The target is the iron-sulfur cluster assembly accessory protein.

Target sequence: MSIKVTDNAFKRVDELIKLESNPSLVLRVVVDGGGCSGFVYNYALVSSNDITKDDCIIEKDNIKVVIDEISQQLMVDCIIDFIEELGSSYFEIRNPLAKNKCGCGNSFSV

Starting minibinder sequence: SKAAKRATYQMLLRVYQFLYRILQKFERLYKAKIRAVAPGSKEDRHNKRKLRLVYRLYRTARRMIRRYKRKLRELN

The predicted pose of the binder on its target:
Amino acid sequence: MSIKVTDNAFKRVDELIKLESNPSLVLRVVVDGGGCSGFVYNYALVSSNDITKDDCIIEKDNIKVVIDEISQQLMVDCIIDFIEELGSSYFEIRNPLAKNKCGCGNSFSV
Amino acid sequence: SKAAKRATYQMLLRVYQFLYRILQKFERLYKAKIRAVAPGSKEDRHNKRKLRLVYRLYRTARRMIRRYKRKLRELN
């Protein structure tokens, strides 16, 4: 499994964990059904106790991003990044399998 | 072109059919896990959450399979 997380994304996860004042938190990324292109990405801070043996864990400096075994099937070779623009900031997933993207960037189809 | 559209729709149909088969395996897995653990436990809630995700992904996969089958019929 070759899912990558950029330094910008790790930095943002670290900031979010610090805002919650809970160092046991990790970022969980889930591919869910819905959206205009068929699938959407959901992001949540969850307890490290939610990690299972089947999760993919990507770690830098004790900051963890975790992806469940089902979502991994739709995220092969993805790059998880964090984008800051004038007036907006958001996580972006670059998925080489995506053929169509919604204008909002949050949904895709294969 | 018509031929290019046909090839694209056939490829997408196969991708979603493959995803559907993967989801069937996960459905069976999580149904079995739910039967094996105590109702109301943390593990039970986790497995049910996973199964709900599988069903949402199923809905998407079935919709896309129907869509591309229809598009292929319309090209004939």
């Amino acid at each position: 499994m070759s899912i990558k997380v950029t330094d910008n994304a790790f930095k943002r996860v670290d900031e979010l964990i610090k805002l919650e004042s809970n160092p046991s938190l990790v970022l969980r990324v889930v591919v869910d059904g819905g959206g205009c292109s068929g699938f959407v990405y959901n992001y949540a801070l969850v307890s490290s106790n939610d990690i299972t043996k089947d999760d993919c864990i990507i770690e830098k400096d004790n900051i963890k991003v975790v992806i469940d075994e089902i979502s991994q099937q739709l995220m092969v070779d993805c790059i998880i990044d964090f984008i800051e623009e004038l007036g907006s900031s958001y996580f972006e997933i670059r998925n080489p399998l995506a053929k169509n993207k919604c204008g909002c960037g949050n949904s895709f189809s294969v | 072109s018509k031929a290019a559209k046909r090839a694209t729709y056939q490829m997408l149909l196969r991708v979603y059919q493959f995803l559907y088969r993967i989801l069937q395996k996960f459905e069976r897995l999580y149904k079995a896990k739910i039967r094996a653990v105590a109702p109301g436990s943390k593990e039970d809630r986790h497995n049910k959450r996973k199964l709900r995700l599988v069903y949402r992904l199923y809905r998407t996969a079935r919709r896309m399979i129907r869509r591309y089958k229809r598009k292929l019929r319309e090209l004939n």

All structures here, and the effect of every edit, are computed predictions rather than measurements.

## Round 1: Leu57

The variant with leucine 57 to threonine is predicted to bind less tightly than the starting design, our first baseline. Leu57, on the binder's second helix, rests against the target's Asp32 and Phe39. With threonine the binder has no reliable placement, perhaps because a shorter, more polar side chain covers the phenyl ring poorly.

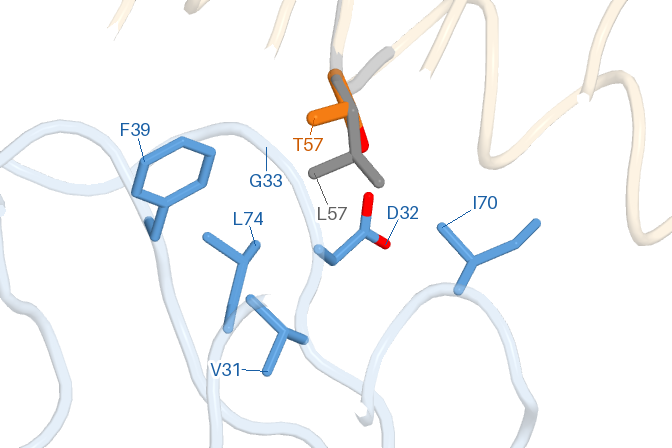
Leucine 57 to threonine overlaid on the baseline pose, with the old side chain in gray, the new in orange, and target residues including Asp32, Phe39 and Leu74 in blue. Dashes in these pictures mark polar contacts in a single prediction; a bond that most other predictions lack is treated as absent in the text.

## Round 2: Arg56

With arginine 56 to tyrosine, the modelled association is weaker than the baseline's. Arg56, also on the second helix, lies against the target's Asp32 and forms a salt bridge with it. Tyrosine cannot supply that positive charge, which may be why the variant's docking is uncertain.

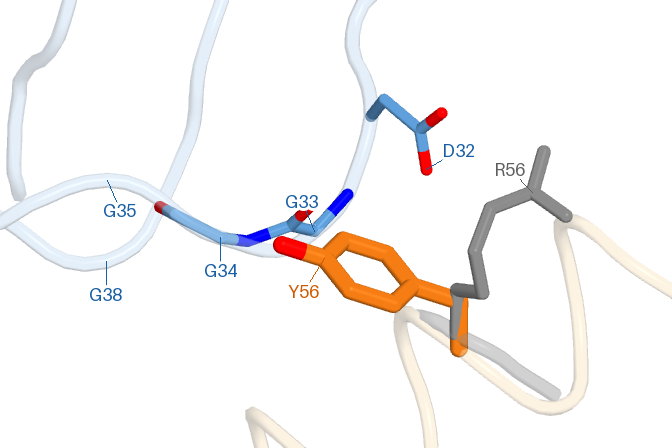
Arginine 56 to tyrosine overlaid on the baseline pose, near target Asp32, Gly33 and Gly34.

## Round 3: Leu57

Leucine 57 to glutamate is expected to leave the binder holding less tightly than the baseline. No dependable pose emerges. In the old arrangement, the carboxylate would sit beside the target's acidic Asp32 and nonpolar Phe39, probably a poor match for both.

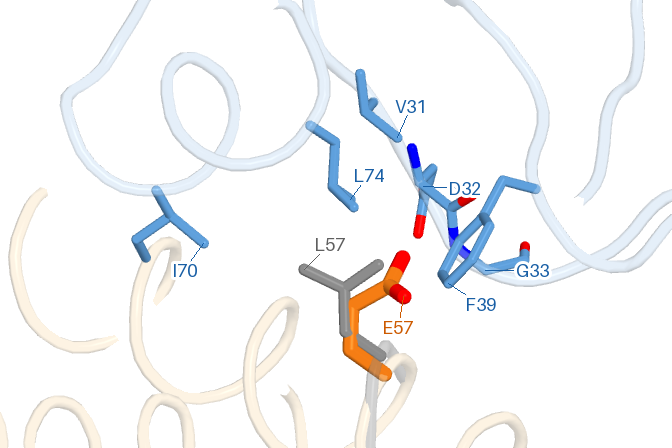
Leucine 57 to glutamate overlaid on the baseline pose, near target Asp32 and Phe39.

## Round 4: Arg56

Arginine 56 to leucine weakens predicted binding relative to the baseline. Leucine cannot form the salt bridge to the target's Asp32, and the binder's position is again unresolved. Since aromatic and aliphatic replacements both fall short, the charge is likely what matters.

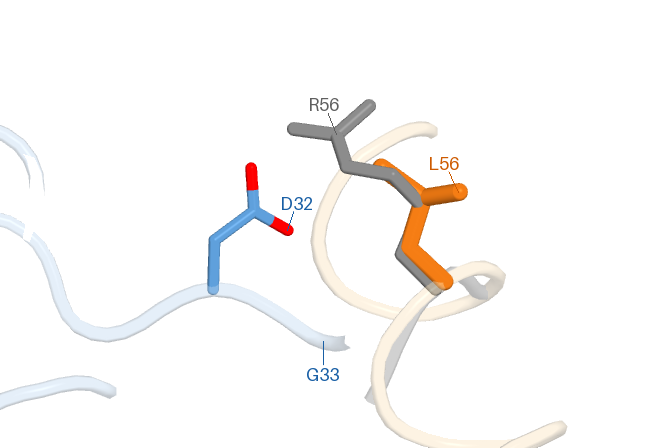
Arginine 56 to leucine overlaid on the baseline pose, beside target Asp32 and Gly33.

## Round 5: Leu57

Once leucine 57 to asparagine is introduced, the computed interaction is weaker than the baseline's. Its contacts are too uncertain to read. Asparagine is close to leucine in size, so the three replacements together suggest that the site beside the target's Phe39 needs a hydrophobic partner.

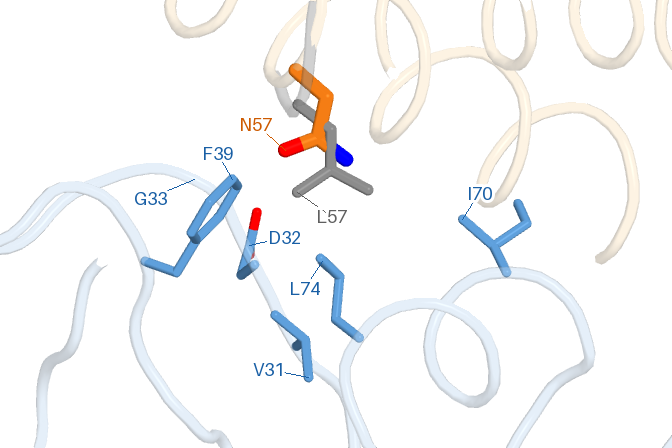
Leucine 57 to asparagine overlaid on the baseline pose, near target Asp32, Phe39 and Leu74.

## Round 6: Phe26

Computationally, the binder carrying phenylalanine 26 to alanine compares unfavorably with the baseline. Phe26, on the first helix, covers the target's Glu69 and Ile70. A methyl group presumably leaves much of that surface bare, and the variant finds no convincing fit.

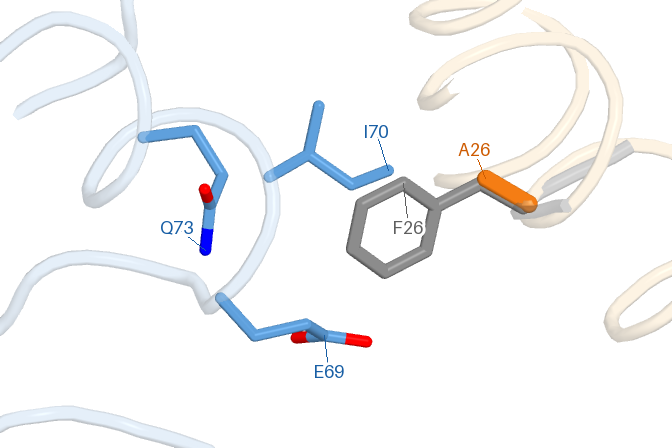
Phenylalanine 26 to alanine, with target Glu69, Ile70 and Gln73.

## Round 7: Leu19

The leucine 19 to tyrosine variant is predicted to bind far more tightly than the baseline, and replaces it. Both side chains reach from the first helix to the target's Phe39 and Leu74, but the larger ring may fill that space better. The second helix gains contacts too: Lys50 forms a salt bridge with target Asp68, Leu57 meets target Leu74, and Arg63 hydrogen-bonds to the backbone of target Gly35. This suggests that the whole binder sits more snugly.

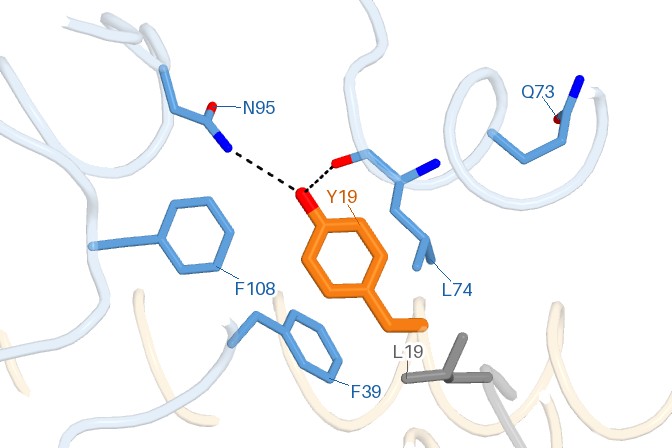
Leucine 19 to tyrosine, with target Phe39, Gln73 and Leu74.

## Round 8: Lys33

With lysine 33 to arginine, the modelled association is stronger than the baseline's, and the edit is carried forward. Lys33, on the first helix, only grazes the target's Asp54, whereas arginine forms salt bridges with both Asp54 and Glu69. Its broad guanidinium group seems well suited to spanning two acids, enough to outweigh the binder's Lys50 losing its own bridge to Glu69.

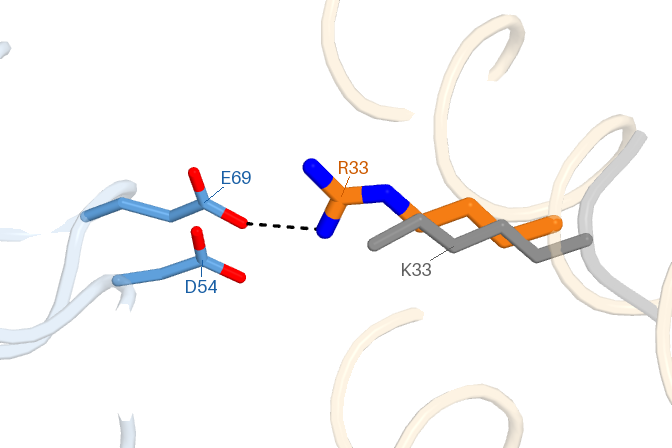
Lysine 33 to arginine, with target Asp54 and Glu69.

## Round 9: Met11 and Val15

Methionine 11 to glutamine and valine 15 to glutamate are together expected to leave binding far weaker than the baseline's. On the first helix, residue 11 merely brushes the target's Leu97 before and after. Val15 sits against that leucine, but glutamate makes no lasting contact. The binder's Tyr19 also loses a hydrogen bond it makes in the current baseline, to the backbone of target Leu74. Putting a charge at a hydrophobic contact is the likelier cause, though neither edit is tested alone.

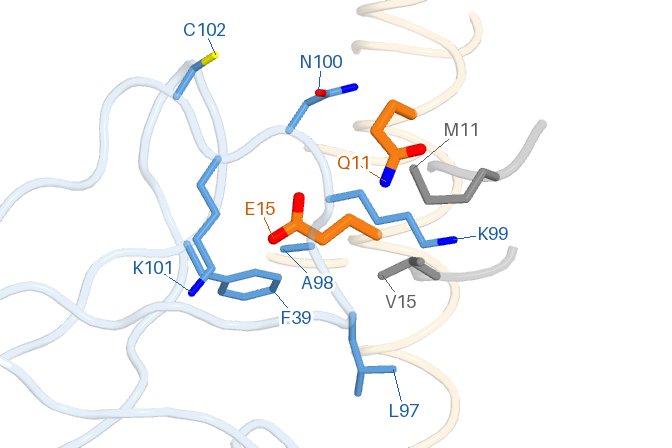
Methionine 11 to glutamine and valine 15 to glutamate, with target Phe39, Leu97 and Lys99.

## Round 10: Ile22 and Arg63

Isoleucine 22 to leucine, paired with arginine 63 to asparagine, greatly weakens predicted binding relative to the baseline. On the first helix, Leu22 keeps isoleucine's contact with the target's Gln73 and adds Leu74. On the second, Asn63 gives up arginine's hydrogen bond to target Gly35. The binder shifts, breaking Tyr19's hydrogen bond and separating Lys50 from target Ile70 and Met64 from target Ser37. Altered branching, shorter reach or both could be responsible.

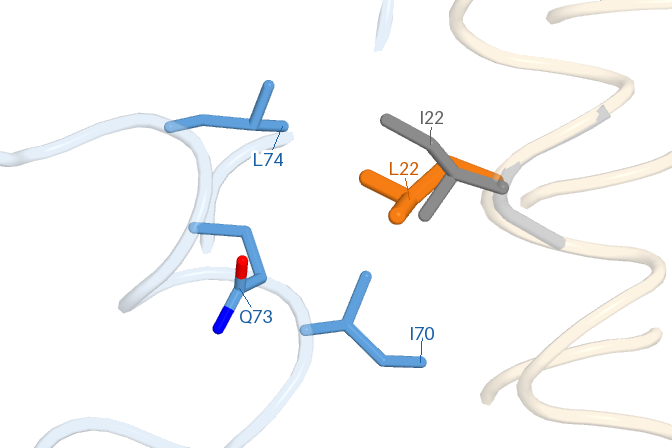
Isoleucine 22 to leucine, with the old binder overlaid on the new pose beside target Ile70, Gln73 and Leu74.

## Round 11: Tyr30

Once tyrosine 30 to lysine is introduced, the computed interaction weakens against the baseline. Tyr30, on the first helix, hydrogen-bonds to the target's Glu69 and leans on Ile70. Lysine makes a salt bridge with Glu69 but drops the Ile70 contact, and the binder's Arg33 loses both of its bridges. Two positive charges one turn apart may be competing for the same acidic patch.

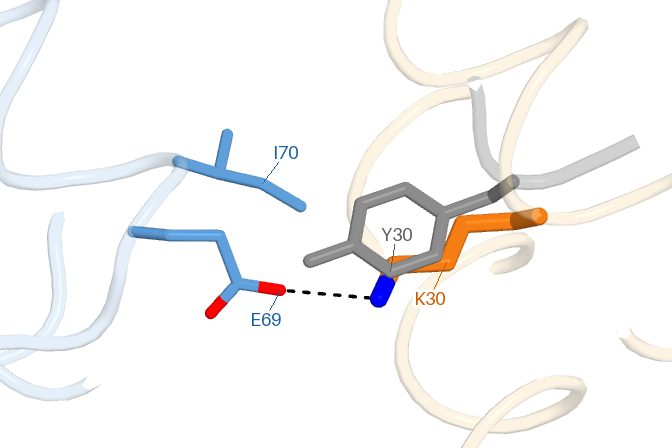
Tyrosine 30 to lysine, with target Glu69 and Ile70.

## Round 12: Tyr19

Computationally, the binder carrying tyrosine 19 to histidine binds comparably to the baseline, which keeps tyrosine. Histidine still contacts the target's Phe39 and Leu74 but lacks the hydrogen bond to the Leu74 backbone. A flat ring therefore appears to matter more here than the hydroxyl.

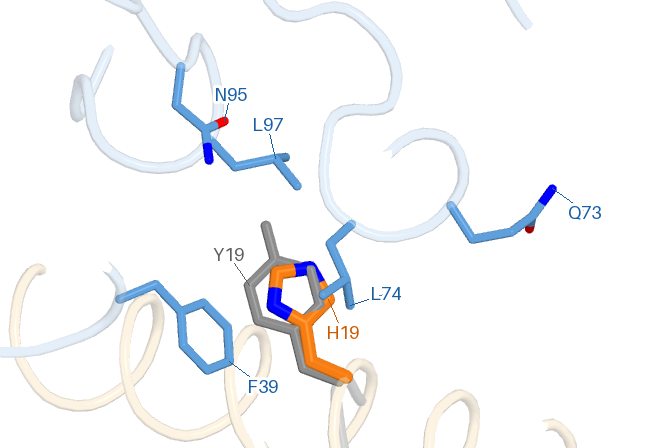
Tyrosine 19 to histidine, with target Phe39, Gln73 and Leu74.

## Round 13: Leu12 and Lys50

The variant with leucine 12 to glutamine and lysine 50 to methionine is predicted to bind more tightly than the baseline, and both edits are kept. On the first helix, Leu12 has no stable partner, while glutamine touches the target's Val110 and hydrogen-bonds to its backbone. Met50 trades lysine's salt bridge with target Asp68 for simple packing and stays against Ile70.

Elsewhere on the second helix, Lys42 gains a hydrogen bond to the backbone of target Asn49, His46 meets target Thr52, and Leu53 meets target Val30. The benefit could come from either edit or both.

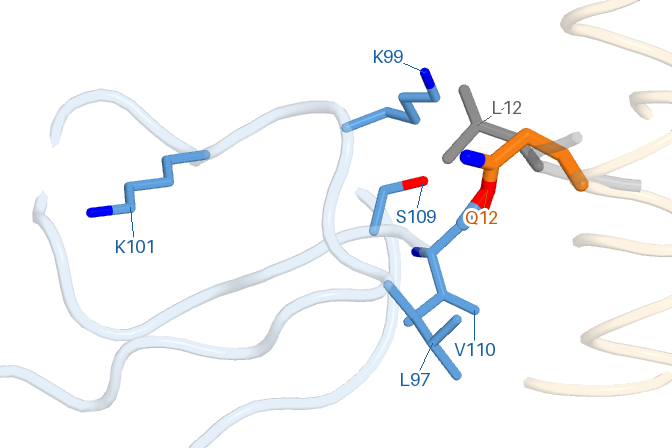
Leucine 12 to glutamine, with target Leu97, Ser109 and Val110.

## Round 14: Tyr30 and Thr60

With tyrosine 30 to phenylalanine and threonine 60 to serine, the modelled association is about as strong as the baseline's, and neither edit is kept. Phe30 still lies against the target's Glu69 and Ile70, without tyrosine's hydrogen bond. On the second helix, Ser60 preserves threonine's contacts with target Gly38 and Phe39 and its hydrogen bond to the Gly34 backbone, and adds another to the Gly38 backbone. The binder's Tyr16 gains a hydrogen bond to the backbone of target Ser37, while Leu53 leaves target Val30. Gains and losses may cancel.

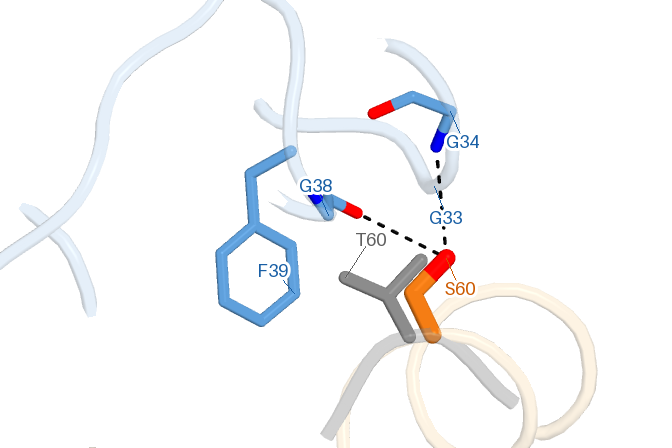
Threonine 60 to serine, with target Gly34, Gly38 and Phe39.

## Round 15: Leu53

Leucine 53 to lysine is expected to leave the binder holding far less tightly than the baseline. Leu53 sits against Val30 and Asp32 on a target strand, and with lysine the binder cannot be placed reliably. Although the nearby acid might seem inviting, burying a charge against valine probably costs more than any salt bridge would return.

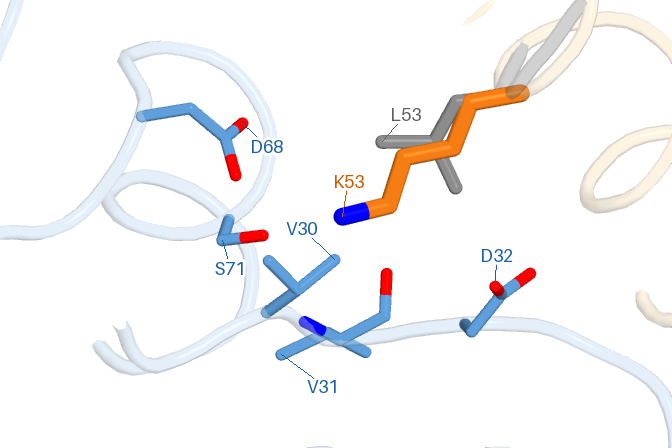
Leucine 53 to lysine overlaid on the baseline pose, near target Val30, Asp32 and Asp68.

## Round 16: Tyr16 and Arg63

Tyrosine 16 to glutamine with arginine 63 to tyrosine has little effect on predicted binding, so the baseline stands. Tyr16, on the first helix, contacts the target's Phe39 and Val110 and hydrogen-bonds to the Val110 backbone, whereas glutamine only skims Phe39. Arg63 by now just brushes target Gly35 and Gly38, and Tyr63 finds no steady partner. The binder's Tyr30 also loses its packing against target Glu69. The contacts do not explain why these losses are tolerated.

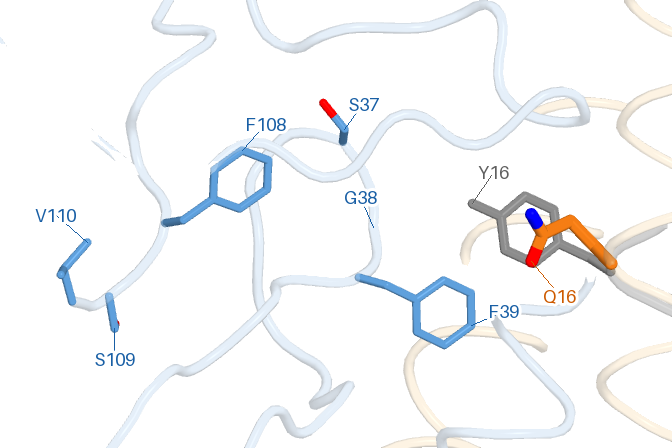
Tyrosine 16 to glutamine, with target Ser37, Phe39 and Val110.

## What the predictions favor

The best design is the one from round 13, predicted to bind far more tightly than the start. It carries leucine 12 to glutamine, leucine 19 to tyrosine, lysine 33 to arginine and lysine 50 to methionine.

Final sequence: SKAAKRATYQMQLRVYQFYYRILQKFERLYKARIRAVAPGSKEDRHNKRMLRLVYRLYRTARRMIRRYKRKLRELN

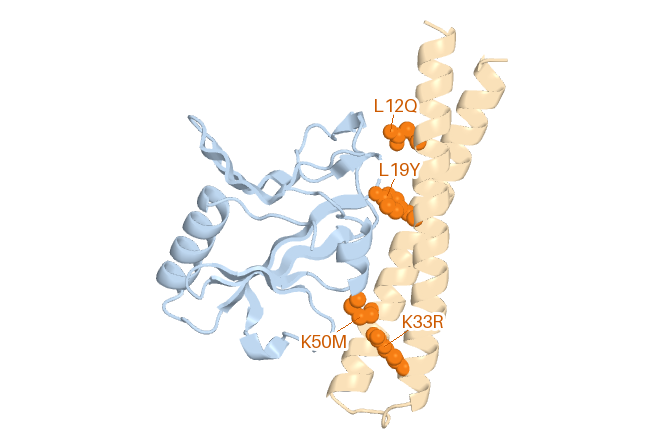
The final complex, with the target in pale blue, the binder in pale orange and side chains that differ from the start as orange spheres.

The predictions favor a binder that covers the target's Phe39 and Leu74 with an aromatic ring at position 19, either tyrosine or histidine, and a hydrophobic leucine at 57. They also favor leucine at 53 against target Val30, and rings at 26 and 30 over target Glu69 and Ile70. Around this core, arginine suits position 56, facing target Asp32, and position 33, between target Asp54 and Glu69.

Paired edits give less direct support for using Gln12 with Met50 and for keeping Val15 and Ile22. They also suggest some latitude at binder positions 16, 60 and 63, although Asn63 belongs to a pair that fares much worse.

The changes to avoid are polar or charged residues at 57, lysine at 53 or 30, loss of the charge at 56, and removal of the ring at 26. Even beside the target's acids, the predictions favor keeping a hydrophobic contact over exchanging it for another positive charge.